# Mutating a minibinder against a MarR-type protein

The target is a bacterial protein containing a MarR-type helix-turn-helix domain.

Target sequence: MESLHYLLMKAHTMLNRQIITRAQEVGLSPGQPKVLEYLLLHGENNQKAIADFCEIEPATVGNILLRMEQAGLITRSNREGNRRSLYVTLTPLGWEAALGIERIFQAQEQLASADMTGEEVEQLRVLLDKFCRSALREAGDQV

Starting minibinder, 75 residues: GYSDEEILEIAKEYVYEGIDEFIDNMKKELKKKGLDGEDMKEYLKELKEFMEKSFDEQFNKNLDEFRDRWRKRLQ

A model of the two together, with the target as the first chain:
Amino acid sequence: MESLHYLLMKAHTMLNRQIITRAQEVGLSPGQPKVLEYLLLHGENNQKAIADFCEIEPATVGNILLRMEQAGLITRSNREGNRRSLYVTLTPLGWEAALGIERIFQAQEQLASADMTGEEVEQLRVLLDKFCRSALREAGDQV
Amino acid sequence: GYSDEEILEIAKEYVYEGIDEFIDNMKKELKKKGLDGEDMKEYLKELKEFMEKSFDEQFNKNLDEFRDRWRKRLQ
Repeated sequence: MESLHYLLMKAHTMLNRQIITRAQEVGLSPGQPKVLEYLLLHGENNQKAIADFCEIEPATVGNILLRMEQAGLITRSNREGNRRSLYVTLTPLGWEAALGIERIFQAQEQLASADMTGEEVEQLRVLLDKFCRSALREAGDQV
Repeated sequence: GYSDEEILEIAKEYVYEGIDEFIDNMKKELKKKGLDGEDMKEYLKELKEFMEKSFDEQFNKNLDEFRDRWRKRLQ
């Protein structure tokens, strides 16, 4: 019988691998799907907010954003009077990519949960959310 | 072939259809949870308007790479 700790690691690893594989087929590299999803849902925002949402180290998010800008998916600019905060916005190509990655997320989640009822999927979501909230309180972090 | 204007219109419609699909999927998921009242309908309407306005702003600012990528795709 496998522990809860092991099952959580395995579930994440399996789902993430499939998402990365499908994302690569449309020209996206690791890290880019999460950034695209954030910008699609929240619009223009600064790099810190993106890093926090994506659970990515600040230095790593900077490299991801540089590559996305070079690929034409985003633009970055300073707001007037604030040269320490870069604001990130989707380009038209970024919009197309972000909507495409949402389709990939939905398809991969559906495949991973194919043996579950809709009610079971919703209960899993609720229980994972409770787990994450408890884990954050123990670590002292906020989500 | 397609003119620049035709290419951009095709590409723009593709994105708008993607936005509609995204909103429709959210509506279906919320309905499965019993969240299909007027508050949720208004939320989805506001979200769609936000997404369309945000895309339109970026579409109008920089079209060259978007058009060029779609021209290649449509050949």

The site is mostly helical. It combines nonpolar target residues, including L40, L41, P92, L93, W95 and L99, with charged ones such as E96, R103 and E122, and the binder lays two helices across it. All structures here are computed, and every effect on binding is judged from a structure prediction model's assessment of the interface, not measured.

Each mutant is built on and compared with the working design, the best sequence so far.

1. The first mutant combines G18V and R69W. G18, in helix 1, only grazes target L99 and R103, while R69, in helix 2, rests on target L93. Predicted affinity decreases sharply, and the mutations are discarded. The binder adopts a different pose, with V18 against target E96 and L99 and W69 against T91, P92 and L93. Added bulk at either position may be incompatible with the original fit.

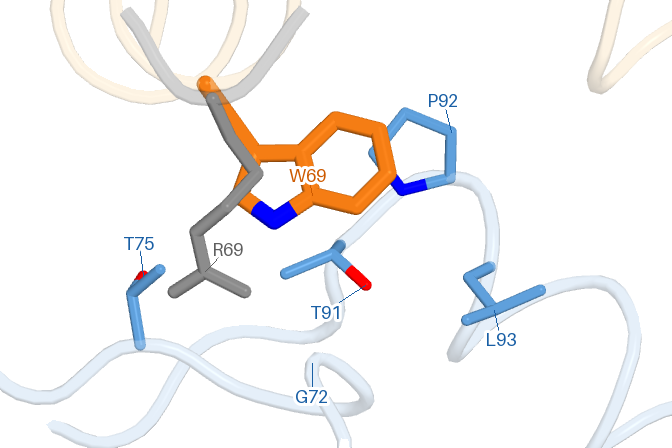
R69W near target T91, P92 and L93, with the old binder superposed on the new pose, the old side chain gray, the new one orange and target residues blue. Only one of the repeated predictions is pictured each time, with dashes for its possible hydrogen bonds; the discussion ignores those that don't recur across predictions.

2. Y14F removes the hydroxyl from a ring lying against target E96, and E21D shortens an acid that forms a salt bridge with target R103. Predicted affinity is essentially unchanged, so the working design stays. Both interactions survive, which suggests that neither the hydroxyl nor glutamate's extra reach is essential.

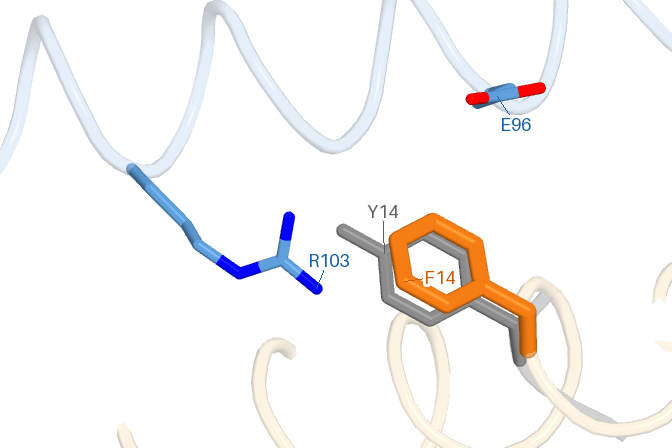
Y14F beside target E96 and R103.

3. K33N replaces a lysine that touches target E122 and lies near the similarly charged R125, and E65Y replaces a glutamate against target L93. The result is a large decrease in predicted affinity, and neither is kept. The binder can no longer be placed reliably, so its contacts offer no explanation.

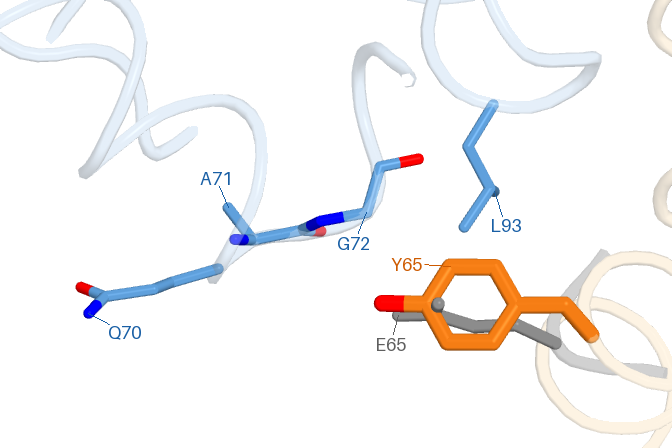
E65Y, superposed on the earlier pose, near target A71, G72 and L93.

4. K33R alters the same lysine beside target E122, while R73N replaces a salt-bridge partner of target E96. Predicted affinity holds about level, and the pair is not adopted. In a shifted pose, R33 pairs with target E122 and reaches G118 and V121, and N73 hydrogen-bonds to target E96. Binder I19 leaves target W95 and L99, so gains and losses may cancel.

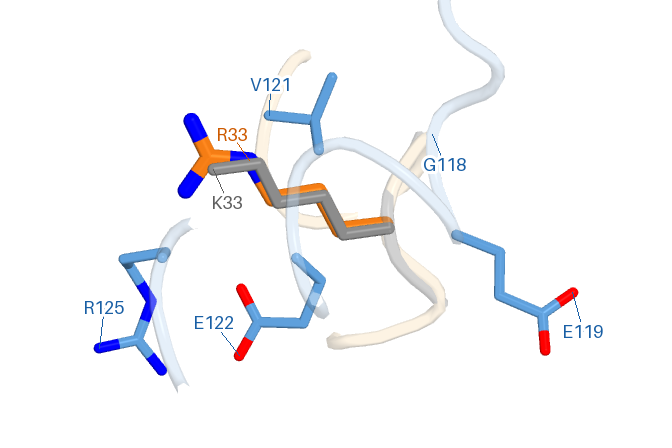
K33R near target G118, V121, E122 and R125, with the old binder superposed on the new pose.

5. Y14F, on the ring against target E96, now accompanies Q58A, which trims a helix 2 glutamine touching target T89, T91 and P92. Predicted affinity increases, and this mutant becomes the working design. F14 keeps its contact, and A58 still meets target T91 and P92. A small, helix-favoring alanine may suit this spot, although neither mutation is tested alone.

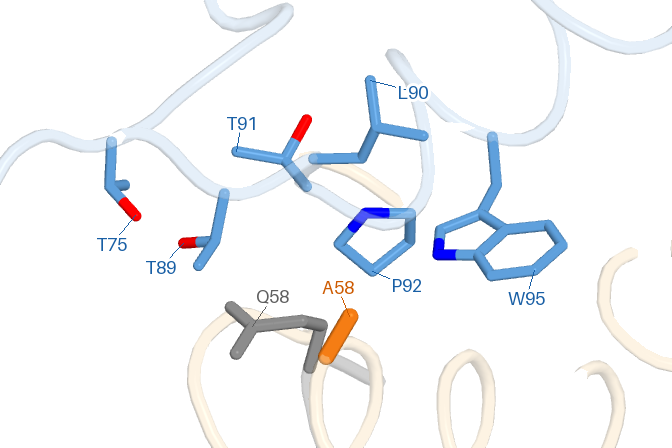
Q58A facing target T89, T91 and P92.

6. F22H changes a helix 1 ring that contacts target L41 and E102, and F66A removes a helix 2 ring from target P92 and L93. Predicted affinity decreases steeply, and both are dropped. No dependable pose emerges. Losing nonpolar surface from both helices at once is a plausible cause.

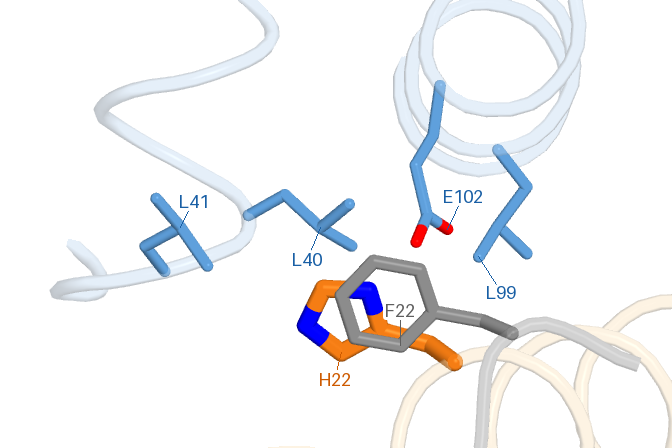
F22H among target L40, L41, L99 and E102.

7. The next mutant pairs F22H, again by target L41 and E102, with I19F, which enlarges a side chain resting on target W95 and L99. Predicted affinity decreases, so the working design stands. F19 keeps the same partners, and H22 touches target L40 and hydrogen-bonds to E102, but binder M51 loses target L40. Histidine may be too polar here, or F19 too bulky.

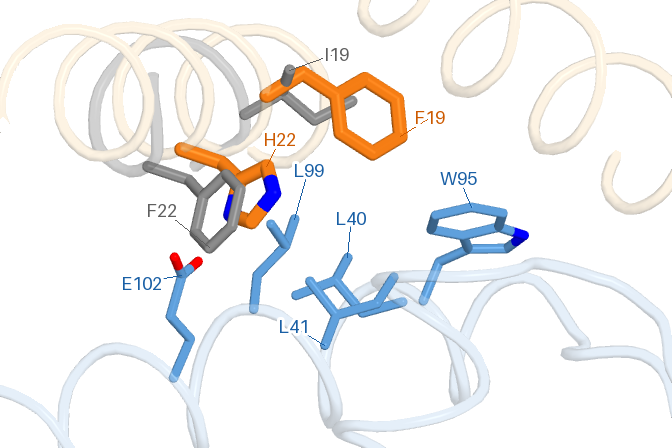
F22H and I19F with target L40, L41, W95, L99 and E102.

8. F22L substitutes an aliphatic side chain for the ring on target L41 and E102, and F55N substitutes an amide for the ring on target P92 and W95. A large decrease in predicted affinity rules the pair out. The binder's placement is uncertain, but the loss of broad aromatic surfaces could account for the result.

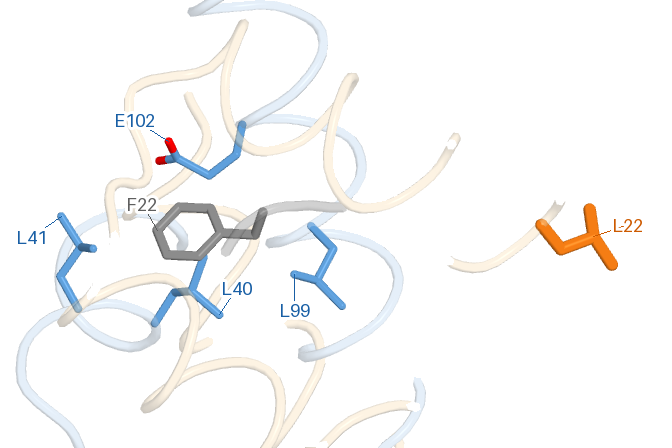
F22L, superposed on the earlier pose, near target L40, L41, L99 and E102.

9. N25D puts a charge on a helix 1 residue that hydrogen-bonds to target Q106, and F66L replaces the ring on target P92 and L93. Predicted affinity decreases greatly, and neither is retained. D25 scarcely reaches target Q106, and L66 holds target P92 but not L93. Aspartate lacks asparagine's hydrogen-bond donor and leucine covers less surface than phenylalanine, so either could be responsible.

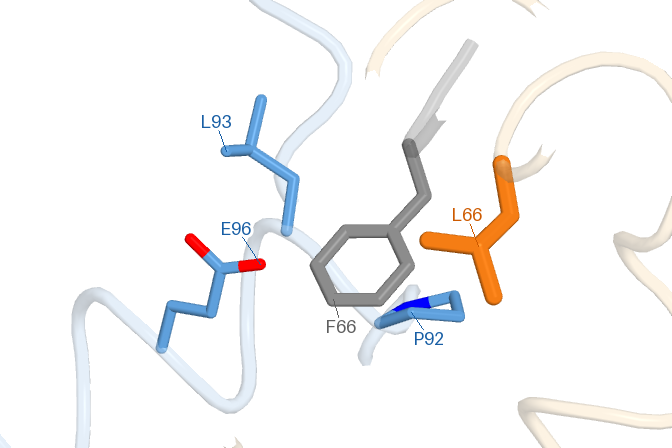
F66L beside target P92, L93 and E96.

10. N25L removes the amide bonded to target Q106, while E65F replaces the acid on target L93. This mutant is set aside after a decrease in predicted affinity. L25 touches target Q106 without a hydrogen bond, and F65 lies against target A71 and G72 instead of L93. The new packing apparently does not repay what is lost.

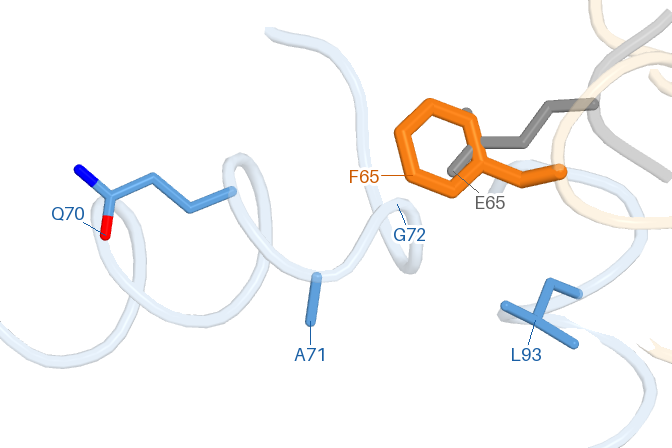
E65F near target A71, G72 and L93.

11. V15R places a long, charged side chain where valine brushes target W95, E96 and L99, and R69Y changes the arginine on target L93. Predicted affinity decreases markedly, and both are discarded. With no reliable pose, any reason is tentative, though arginine may fit poorly beside the target's nonpolar patch.

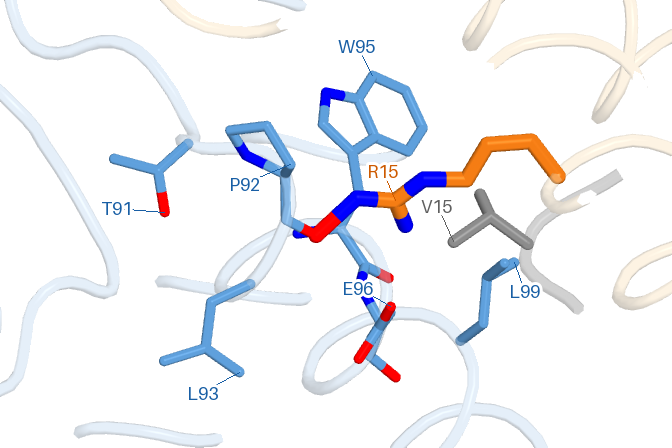
V15R facing target W95, E96 and L99.

12. K33F replaces a lysine that, in the working design, forms a salt bridge with target E122, and E65Q neutralizes the acid on target L93. Predicted affinity decreases, and the pair is dropped. The pose shifts, putting F33 on target G118 and V121 and Q65 on target P92. The lost salt bridge may matter, as may the separation of binder I19 from target W95 and L99.

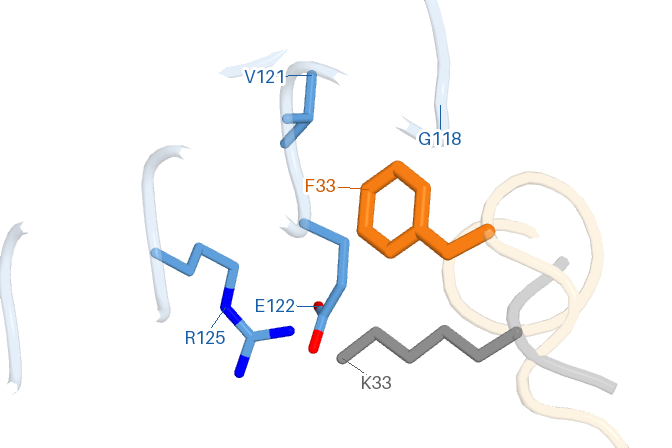
K33F near target G118, V121 and E122, with the old binder superposed on the new pose.

13. I19L moves the branch point of the side chain on target W95 and L99, and E38K reverses a helix 2 charge that has no lasting target contact. There is a large decrease in predicted affinity, so neither is kept. L19 only skims target L40 and L99, and K38 finds no steady partner. Side-chain shape at position 19 probably matters, although an indirect effect of the charge reversal cannot be excluded.

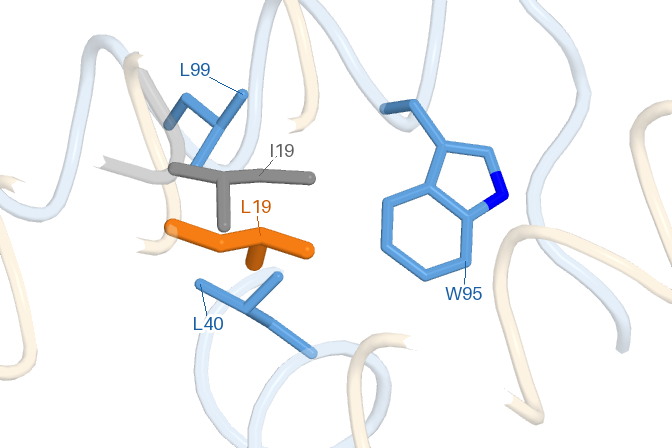
I19L with target L40, W95 and L99.

14. N25S shortens the hydrogen-bonding partner of target Q106, and E65Q again alters the residue on target L93. Predicted affinity barely moves, leaving the working design in place. S25 preserves the hydrogen bond and Q65 the packing, so both positions appear to tolerate these neutral polar replacements.

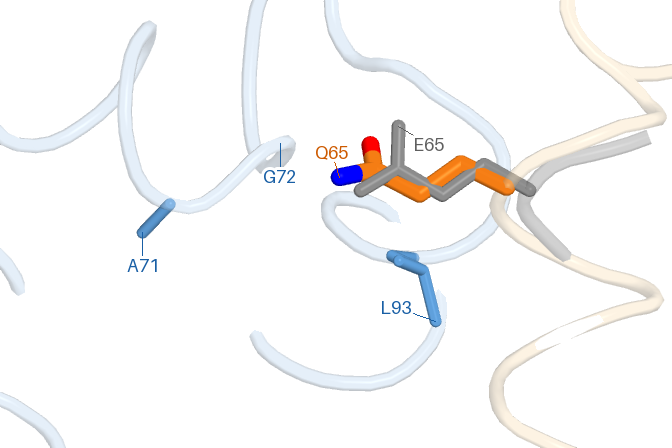
E65Q beside target A71, G72 and L93.

15. E65D shortens the acid on target L93, and R73P replaces the arginine paired with target E96. Predicted affinity decreases sharply, and both are rejected. D65 moves to target P92, P73 has no stable contact, and the shifted pose separates binder K33 from target E122. Besides removing a salt bridge, proline may disturb the end of helix 2.

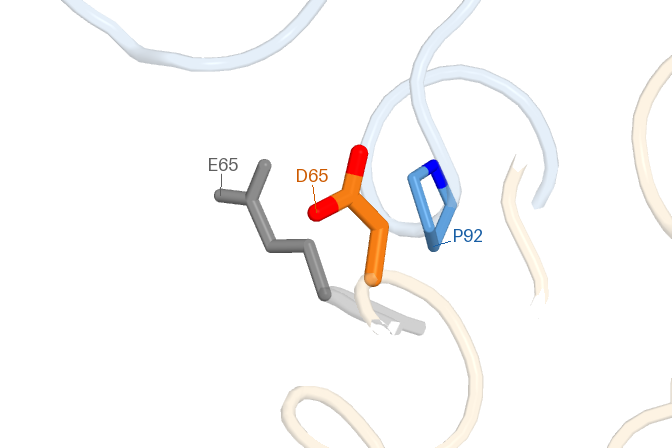
E65D near target P92, with the old binder superposed on the new pose.

16. N62H enlarges a helix 2 residue that lightly touches target T75, T91 and P92, and F66Y adds a hydroxyl to the ring on target P92 and L93. Predicted affinity increases, and both enter the working design. H62 settles against target T91 and P92. Y66 keeps target P92, gives up L93 and hydrogen-bonds to E96. Closer packing, the new bond or both may explain the gain.

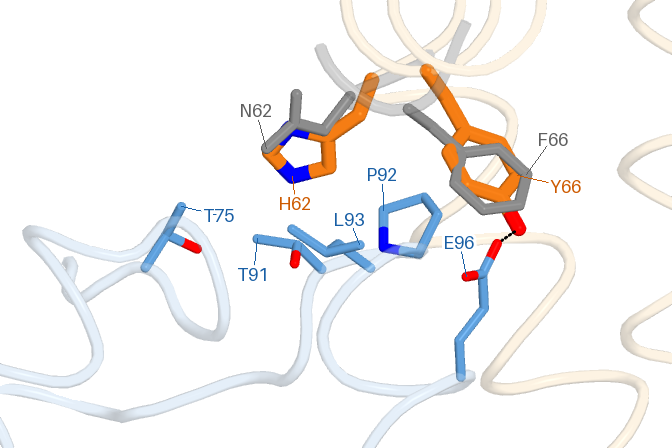
F66Y and N62H with target T91, P92, L93 and E96.

17. E21G removes the side chain paired with target R103, and F55L replaces the ring spanning target P92 and W95. Predicted affinity decreases by a wide margin, and neither is carried forward. The salt bridge disappears, and L55 retains only target W95. Either loss could contribute, as could glycine's tendency to loosen a helix.

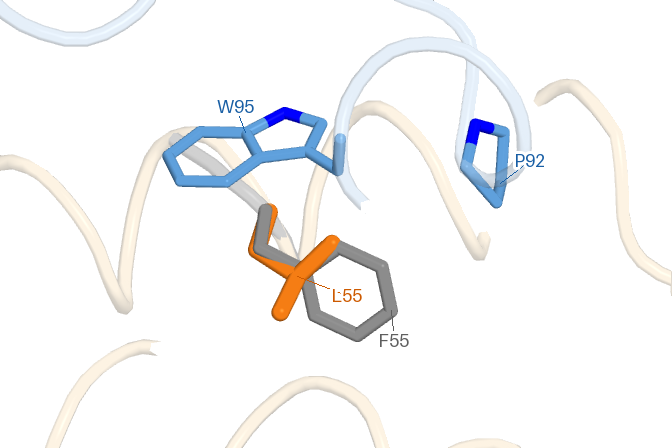
F55L beside target P92 and W95.

18. L47I changes a helix 2 residue with no persistent target contact, and M51L changes one lying on target L40 and W95. Predicted affinity stays about the same, and the working design is retained. I47 gains no partner and L51 reproduces methionine's contacts, so leucine seems an adequate substitute.

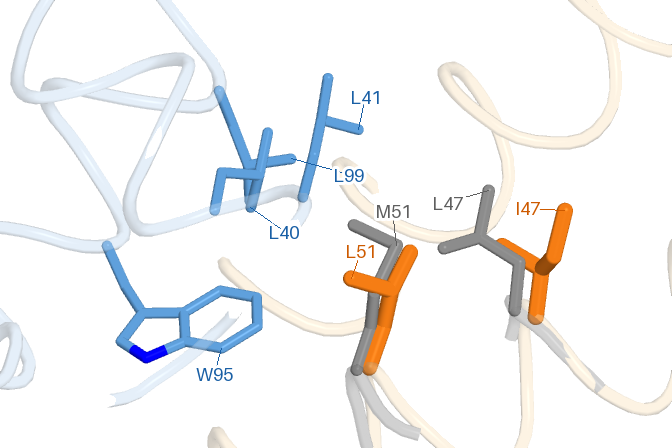
M51L and L47I with target L40, L41, W95 and L99.

19. M51L, at the contact with target L40 and W95, now joins S54N, which enlarges a serine against target W95. Predicted affinity increases, and both are adopted. Each keeps its partners, while binder F50 gains target L41 and binder N25 loses its hydrogen bond to target Q106. Since mutant 18 also carries M51L, N54 may supply the benefit, alone or with L51, but the contacts do not clearly explain it.

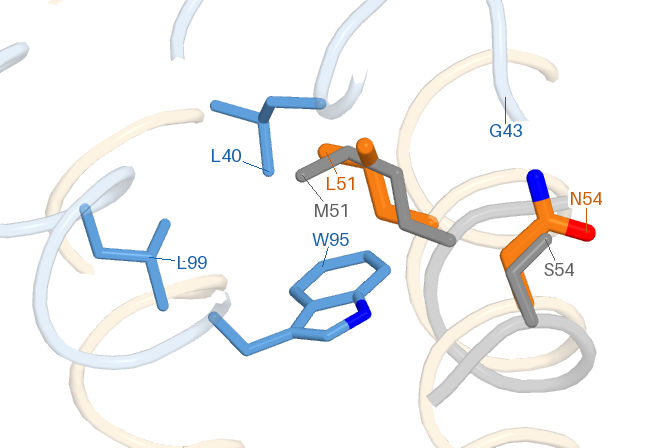
M51L and S54N with target L40, G43, W95 and L99.

The best design is mutant 19, which carries Y14F, M51L, S54N, Q58A, N62H and F66Y. Its predicted affinity is far higher than that of the starting design, and its interface is modelled with confidence.

Final sequence: GYSDEEILEIAKEFVYEGIDEFIDNMKKELKKKGLDGEDMKEYLKELKEFLEKNFDEAFNKHLDEYRDRWRKRLQ

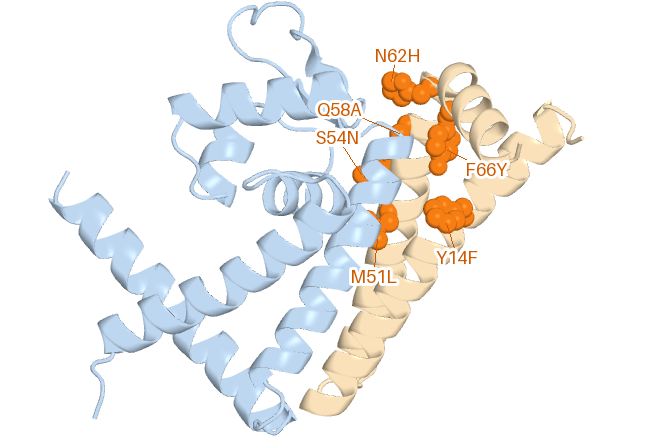
The final complex, with the target pale blue, the binder pale orange and side chains that differ from the start as orange spheres.

For this target, the predictions favor well-fitted nonpolar side chains at the center of the interface. Binder I19 covers target W95 and L99, F22 meets target L41 and E102, and leucine or methionine at binder position 51 lies on target L40 and W95. Target P92 is best served by aromatic rings at binder positions 55 and 66, where Y66 can also hydrogen-bond to target E96. Binder N54, A58 and H62 complete this surface, though each arrives with another mutation.

Around that center, the predictions favor complementary polar groups on the binder: an acid at 21 for target R103, a neutral polar residue at 25 for target Q106, a basic residue at 33 for target E122, and hydrogen-bond donors at 70 and 73 for target E96. They disfavor replacing the rings at binder positions 22, 55 and 66 with smaller side chains, reshaping I19, adding bulk at 15 or 18, placing aromatics at 33, 65 or 69, and putting glycine at 21 or proline at 73. Because these cautions all come from paired mutations, they are firmer for the pairs than for any single position.